# Substitutions in a nanobody against acylphosphatase

The target is acylphosphatase from Pseudomonadota.

Target sequence: MIEEVVVHLIVHGRVQGVGYRAFVEREATRRDLQGWVRNCADGTVEALLTGNAAVVEDMIAACRRGPFGARVDAIERAPGHASALKDRRPGQAFSVLPTI

Starting nanobody, numbered sequentially along the chain: EVQLVESGGGLVQPGGSLRLSCAASGFTISSYYMHWVRQAPGKGLEWIGRISRSGDTLYAPSLKSLVTISRDNSKNTLYLQMNSLRAEDTATYYCIRRSLGRPHIAQPHWGQGTTVTVSS

This is the structural model for those sequences.
């Protein structure tokens, strides 16, 4: 089995109100990744990415670039936990979750 | 129970320096990632930087040469040193507590803020 990983991201910068969550959803779906993305009240975007390790690394590079209009100042990452996939909306491989 | 109280704001002249404090209670600051953010009047939130649990710092690239984040674990207090202040640094400054790696617990806690005005 090719290596599967779970990665938790916190994205800092001008990343809310600029289409960042829609960008993440599109790019994750295009790569067949599972997970979710949400805005946080502190101005960050939080994401969980699950899939092939090499594909996840490519996805993180895409997140560092972001959509036009975003300025990504930093991405903090740590190993995530697969149980967090249960936070997805039913029937979705990748979800946009409510702001917290 | 968890509280973050920012202080040290005020009026400063361009080119000046200021140190902000964030007193934490209800938790140990070295157990969390601690961040500073700011919000200029009429603008969105801007991330300044953070100090990790081990004490490593990371800053927004545009501010890296102008700010320093530190902490005093014996006082459970986070600091933001700002130098070479400009009118664009006028904002309300907030400290924020975060976790990383456990998304269910990643909800931020933050204080009420302290206001810095840079004006001639």
């Amino acid at each position: 089995m090719i290596e599967e990983v779970v990665v938790h991201l916190i994205v800092h910068g001008r990343v809310q109100g600029v289409g960042y969550r829609a960008f993440v959803e599109r790019e994750a779906t295009r790569r067949d990744l599972q997970g979710w993305v949400r805005n946080c009240a502190d101005g960050t975007v939080e994401a969980l990415l699950t899939g092939n390790a090499a594909v996840v690394e490519d996805m993180i590079a895409a997140c560092r670039r972001g959509p036009f209009g975003a300025r990504v100042d930093a991405i903090e990452r740590a190993p995530g936990h697969a149980s967090a996939l249960k936070d997805r909306r039913p029937g979705q491989a990748f979800s946009v979750l409510p702001t917290i | 129970e968890v509280q973050l109280v920012e202080s040290g704001g005020g009026l400063v002249q361009p080119g000046g320096s200021l140190r902000l404090s964030c007193a934490a209670s209800g938790f140990t600051i070295s157990s969390y990632y601690m961040h500073w953010v700011r919000q200029a009047p009429g603008k969105g939130l801007e991330w300044i930087g953070r100090i990790s649990r081990s004490g490593d710092t990371l800053y927004a690239p545009s501010l890296k040469s102008l700010v320093t984040i530190s902490r005093d674990n014996s006082k459970n207090t986070l600091y933001l040193q700002m130098n070479s202040l400009r009118a664009e640094d006028t904002a309300t400054y907030y400290c924020i507590r975060r976790s990383l790696g456990r998304p269910h617990i990643a909800q931020p806690h933050w204080g009420q803020g302290t206001t810095v005005t840079v004006s001639s």

All structures and outcomes here are computed predictions, and none has been checked by experiment.

## Design 1: I96->Q

The substitution I96->Q in the nanobody's CDR3 reduces predicted binding relative to the start. I96 rests against target D42, whereas the glutamine variant has no reliable placement. A nonpolar side chain may suit this spot better, even beside a charged residue. The starting sequence remains the working design.

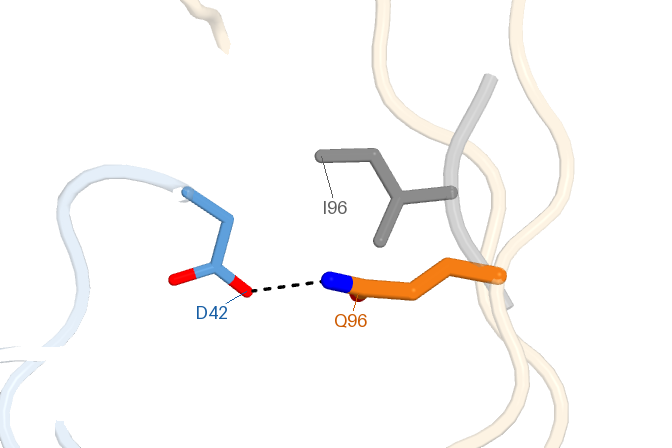
I96->Q beside target D42, with the old side chain in gray, the new one in orange and the target residue in blue. Dashes in these pictures mark polar contacts in a single prediction; the text counts only contacts that most of the models share.

## Design 2: G101->R

With G101->R in CDR3, predicted affinity is much lower. The glycine backbone hydrogen-bonds to target H8, and the variant's binding mode is uncertain. Glycine fits tight spaces and adopts backbone angles that other residues resist, so arginine may crowd or reshape the loop.

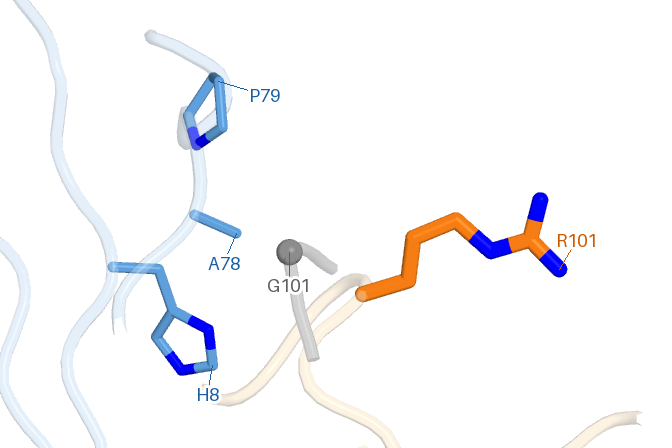
G101->R laid onto the earlier pose, with target H8, A78 and P79.

## Design 3: I96->L and L100->F

Together, the CDR3 substitutions I96->L and L100->F underperform in silico. Binder I96 meets target D42, and binder L100 lies across the target's strand residues I10, E76, R77 and A78. The new contacts are unresolved. Both replacements are hydrophobic, which suggests a problem of shape, though either could be responsible.

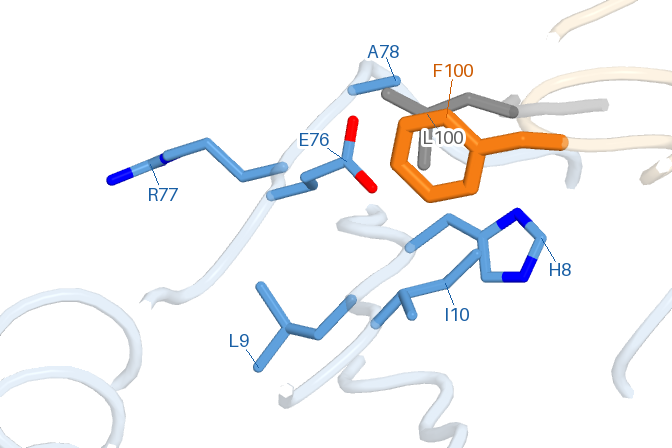
L100->F with target H8, L9, I10, E76, R77 and A78.

## Design 4: R50->L

R50->L in CDR2 is predicted to destabilize the complex greatly. R50 lies against target E76 and forms a salt bridge with it. Leucine is shorter and uncharged, and the variant finds no dependable pose, probably because that charge pair helps position the nanobody.

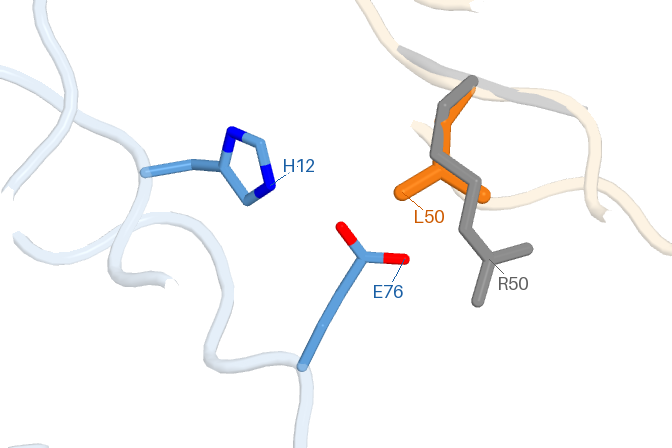
R50->L laid onto the earlier pose, with target H12 and E76.

## Design 5: Y33->R

The CDR1 variant Y33->R is predicted to bind worse. Y33 only grazes target E76, and the arginine cannot be placed with confidence, so the contacts do not explain the loss. A positive charge near an acidic residue is no guarantee of a useful salt bridge.

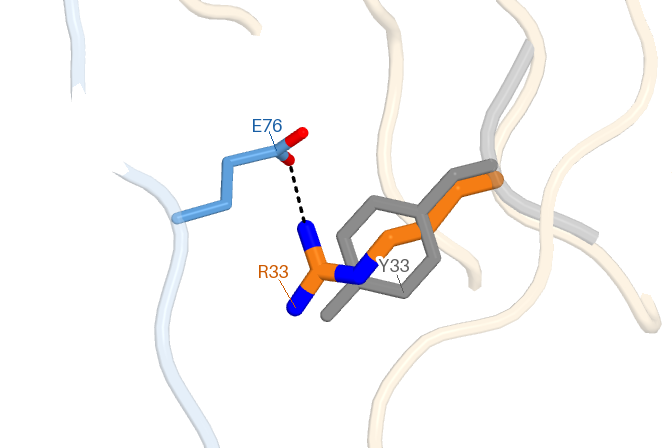
Y33->R with target E76.

## Design 6: A106->K

A106->K in CDR3 leaves predicted binding essentially unchanged. Alanine has no consistent contact with the target, while lysine brushes target I100. Elsewhere, binder L100 loses its contact with target I10. Position 106 seems peripheral enough to accept a long side chain, but the substitution is not kept.

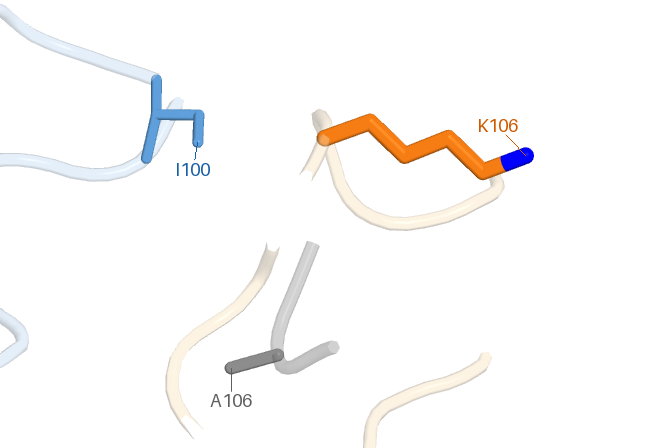
A106->K near target I100, with the old binder laid onto the new pose.

## Design 7: H35->Y and I96->L

Pairing H35->Y in CDR1 with I96->L in CDR3 lowers predicted affinity. H35 lightly touches target H12 and E76, and I96 sits against target D42; the variant's arrangement is unclear. Design 3 also contains leucine at 96, which makes it a suspect, but neither design separates it from its partner substitution.

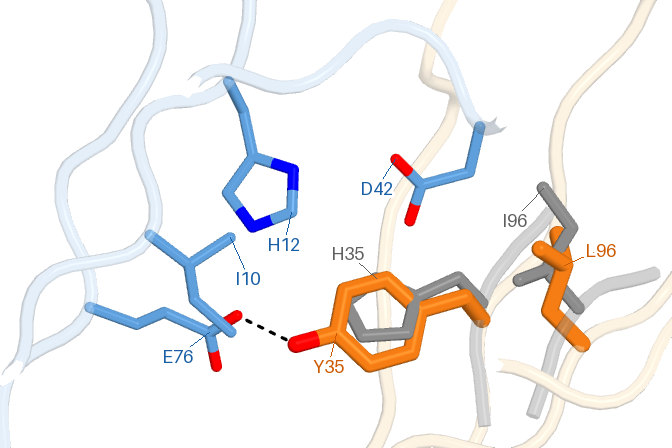
H35->Y and I96->L with target I10, H12, D42 and E76.

## Design 8: R98->L and P103->Y

With R98->L and P103->Y in CDR3, predicted binding is sharply reduced. R98 lies against target I10, forms a salt bridge with D42 and hydrogen-bonds to T44. P103 contacts target H8, W36 and A84, and its backbone hydrogen-bonds to R38.

No trustworthy pose emerges for the variant. Leucine cannot supply arginine's polar interactions, and tyrosine replaces a rigid proline with a much larger group, so either change could account for the loss.

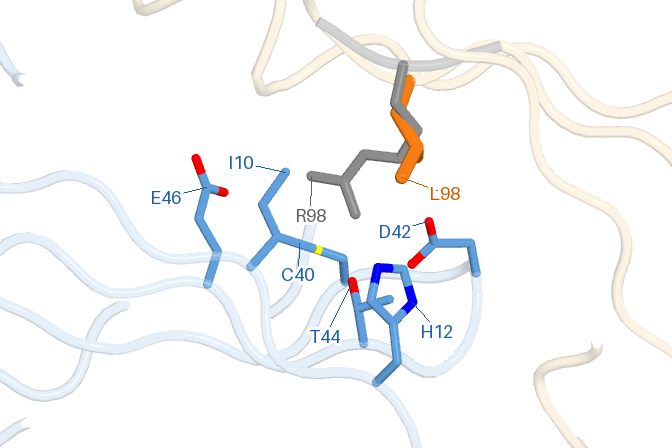
R98->L laid onto the earlier pose, with target I10, H12, C40, D42, T44 and E46.

## Design 9: Q107->R

Q107->R in CDR3 improves predicted binding. Glutamine rests on target I100, yet arginine makes no persistent contact in this model, so direct contacts do not explain the gain. Longer-range attraction to acidic target residues is one possibility. The working design now carries R107.

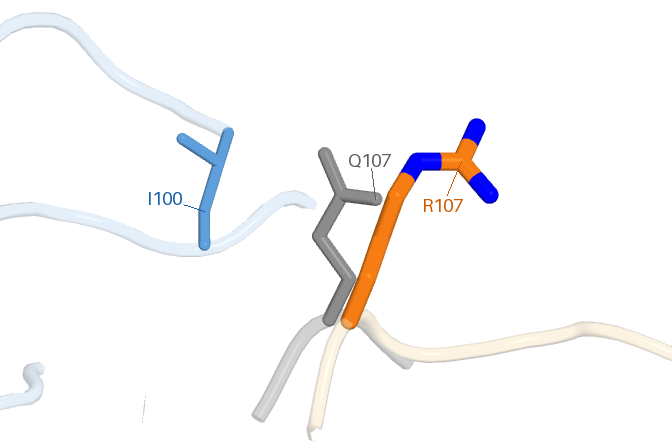
Q107->R with target I100.

## Design 10: I96->V and R102->S

The CDR3 pair I96->V and R102->S outperforms the working design in silico. Valine, branched near the backbone like isoleucine, keeps the contact with target D42. R102 leans on target H81, which the smaller serine only skims. Less bulk may help the loop settle, but no new contact at either position accounts for the gain, and neither substitution can be credited alone. Both are carried forward.

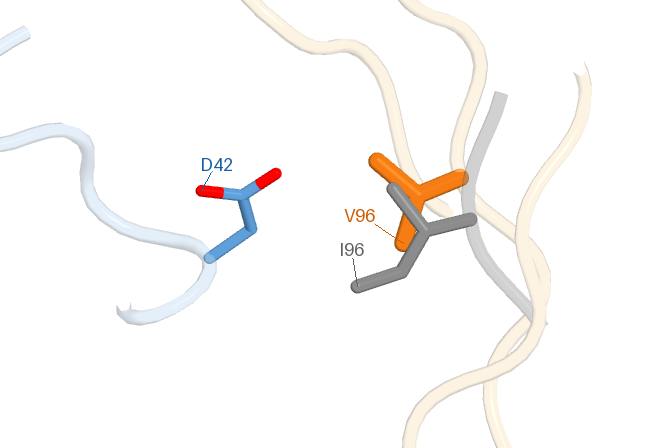
I96->V with target D42.

## Design 11: G101->V and R107->Y

Introducing G101->V and R107->Y into CDR3 makes predicted affinity far lower. In the current working design, the G101 backbone hydrogen-bonds to target H8 and H81, and R107 now lies against target I100. The variant cannot be positioned reliably. As in design 2, losing glycine may distort the loop, although the tyrosine could also contribute.

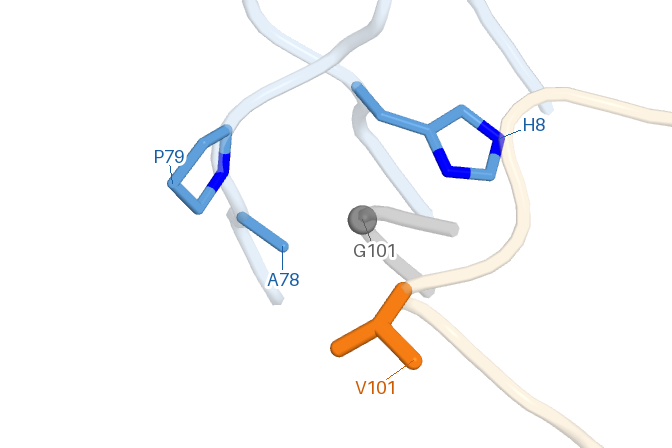
G101->V with target H8, A78 and P79.

## Design 12: S99->I

The CDR3 variant S99->I is predicted to bind much worse. Serine and isoleucine both make only glancing contact with target H8 and I10. Binder Y33 even gains packing against target E76, as does binder L45 against target G43. These contacts leave the loss unexplained; perhaps a bulky, branched residue strains the loop itself.

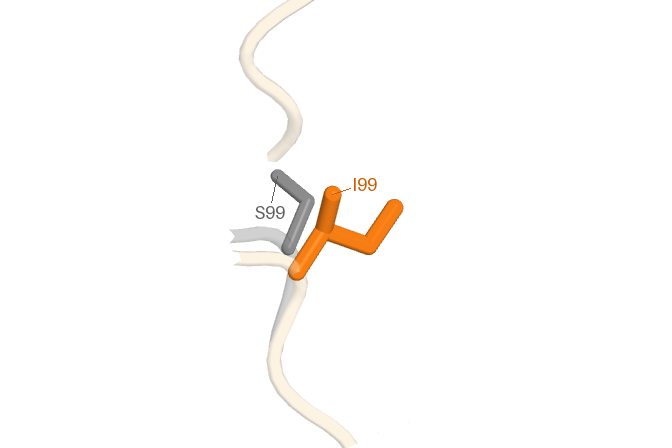
S99->I, with no target residue close enough to be drawn.

## Design 13: I105->N

I105->N in CDR3 is predicted to destabilize the complex severely. Isoleucine sits against the rings of target H8 and W36. Asparagine instead contacts target R38 and hydrogen-bonds to D87, while binder R98 loses its packing against target D42. The new hydrogen bond apparently cannot repay the lost hydrophobic contact, plausibly because polar groups must give up bonds to water before pairing with each other.

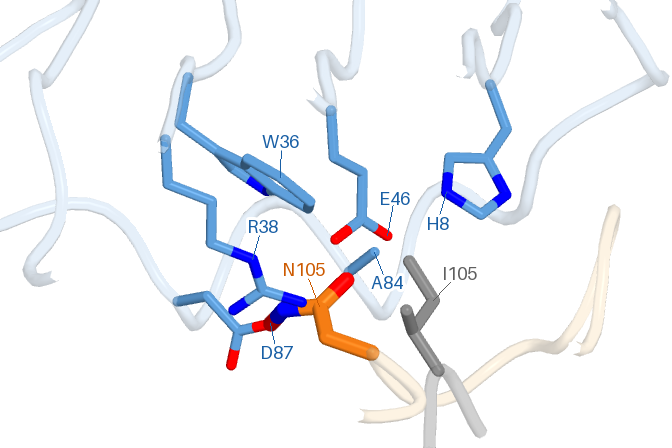
I105->N with target H8, W36, R38, E46, A84 and D87.

## Design 14: S99->I and L100->S

Combining S99->I and L100->S in CDR3 greatly reduces predicted binding. S99 is at the edge of contact with target H8 and I10, while L100 covers target H8, I10, E76 and A78. Where their replacements sit is uncertain. Serine probably covers less of this surface than leucine, but S99->I is already very damaging alone, so the cost of L100->S is unknown.

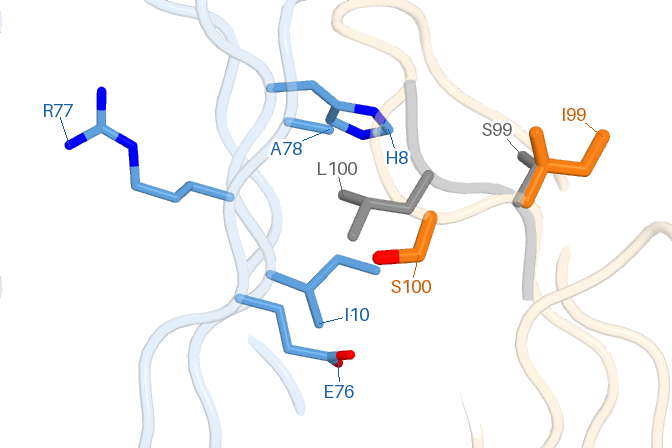
L100->S and S99->I laid onto the earlier pose, with target H8, I10, E76, R77 and A78.

## Design 15: L58->V and R98->Y

The design with L58->V in CDR2 and R98->Y in CDR3 underperforms by a wide margin in silico. Beforehand, L58 grazes target A74 and E76, while R98 forms salt bridges with target D42 and E46, hydrogen-bonds to T44 and rests on I10.

The variant adopts a different pose, with V58 against target I100. Y98 hydrogen-bonds to target H8 and lies along H8, E76, R77 and A78. Losing arginine's polar network is a likely cause of the shift, though the substitutions are not separated.

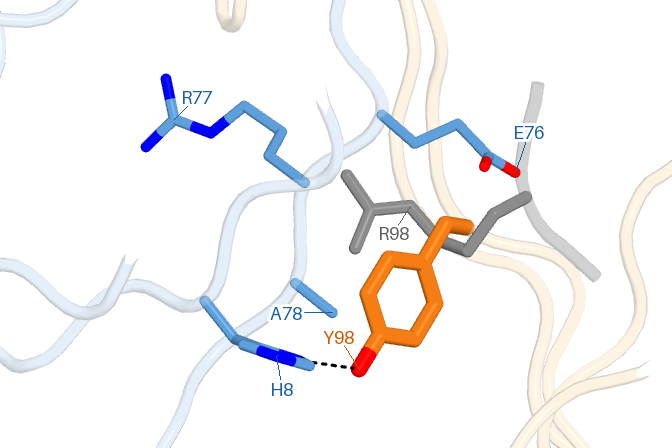
R98->Y with target H8, E76, R77 and A78, with the old binder laid onto the new pose.

## Design 16: Y33->W and R50->H

With Y33->W in CDR1 and R50->H in CDR2, the nanobody is predicted to bind far worse. Y33 has only marginal contact with target E76, the salt-bridge partner of binder R50, and the variant has no well-defined placement. Histidine is shorter than arginine and mostly uncharged at neutral pH. A lost salt bridge would fit design 4, though the tryptophan may add its own cost.

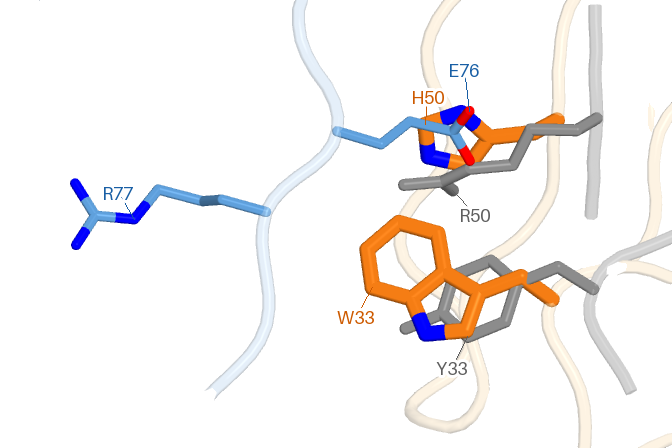
R50->H and Y33->W with target E76 and R77.

## Design 17: V96->I and A106->E

V96->I and A106->E in CDR3 together give higher predicted affinity. Position 96 returns to isoleucine and still meets target D42. Glutamate lightly touches target I100, where alanine has no lasting contact. Binder I105 trades contact with target H8 for A84, and binder R98 loses packing against target D42 while keeping the salt bridge.

The loop may be settling a little differently, but the gain cannot be assigned to either substitution. Both enter the working design.

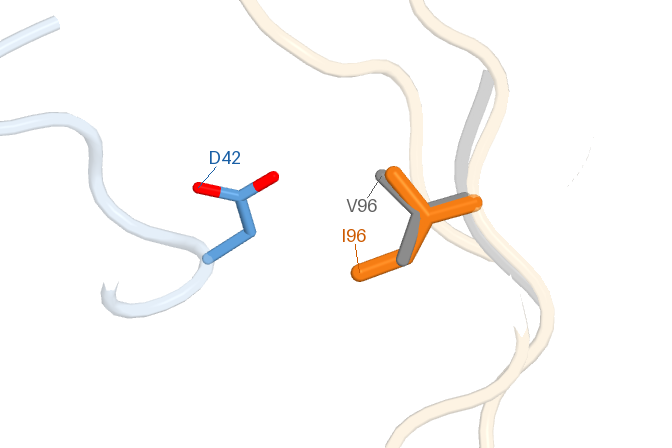
V96->I with target D42.

## Design 18: G101->H and P103->E

The CDR3 substitutions G101->H and P103->E strongly reduce predicted binding. The G101 backbone hydrogen-bonds to target H8 and H81, and P103 now rests on H81. The new contacts cannot be assigned with confidence. Glycine and proline both shape a backbone in distinctive ways, so replacing them may disrupt this stretch of the loop.

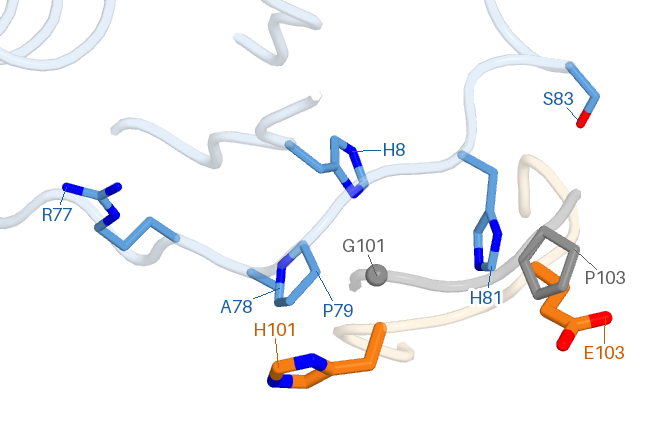
G101->H and P103->E with target H8, R77, A78, P79, H81 and S83.

## Design 19: I105->F and R107->S

After I105->F and R107->S in CDR3, predicted affinity is much lower. Phenylalanine keeps isoleucine's contacts with target W36 and A84 and adds H8 and E46. Serine scarcely reaches target I100, on which R107 rests, and binder R98 loses contact with target I10. The larger ring may crowd the site, the loss of R107 may matter, or both.

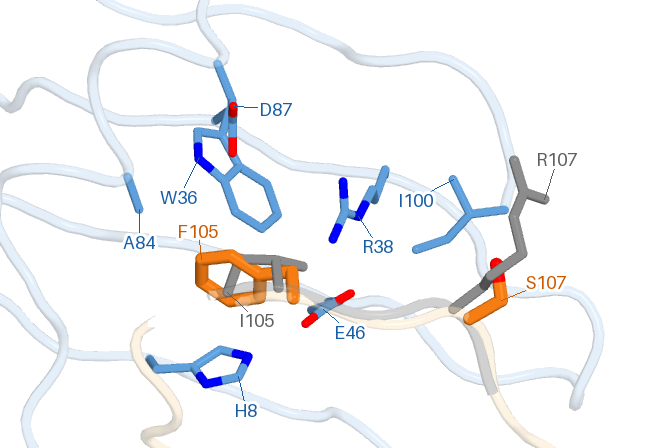
I105->F and R107->S with target H8, W36, R38, E46, A84, D87 and I100.

## The final design and what the target favors

Design 17 is the best of the series and is predicted to bind far better than the start, with a moderately confident interface. It carries R102->S, A106->E and Q107->R, with position 96 back at isoleucine.

Final sequence: EVQLVESGGGLVQPGGSLRLSCAASGFTISSYYMHWVRQAPGKGLEWIGRISRSGDTLYAPSLKSLVTISRDNSKNTLYLQMNSLRAEDTATYYCIRRSLGSPHIERPHWGQGTTVTVSS

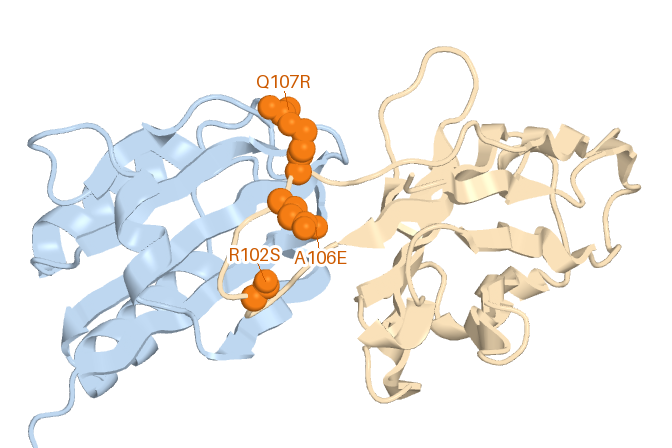
The whole final complex, with the target in pale blue, the binder in pale orange and the side chains that differ from the start as orange spheres.

The predictions favor arginines that pair with the target's acidic residues: binder R50 with target E76, and binder R98 with target D42 and E46. Alongside these they favor aliphatic side chains, with binder L100 across the target strands around I10 and A78, binder I105 against target W36 and A84, and isoleucine or valine at binder position 96. The framework also contributes, although its role is not probed here: W47 meets target H12 and A74, while L45 and W110 meet target D42.

Within CDR3, the predictions favor a small serine at 99 and glycine at 101, whose backbone bonds to target H8 and H81. Proline at 103 may matter too, but it is only replaced together with other residues. Arginine is preferred to glutamine at 107, and positions 102 and 106 appear to tolerate polar replacements.

The predictions argue against removing the salt bridges, adding bulk at binder positions 99 or 101, or making 105 polar. Extra contacts alone are a poor guide, since several variants gain them and are still predicted to bind much worse.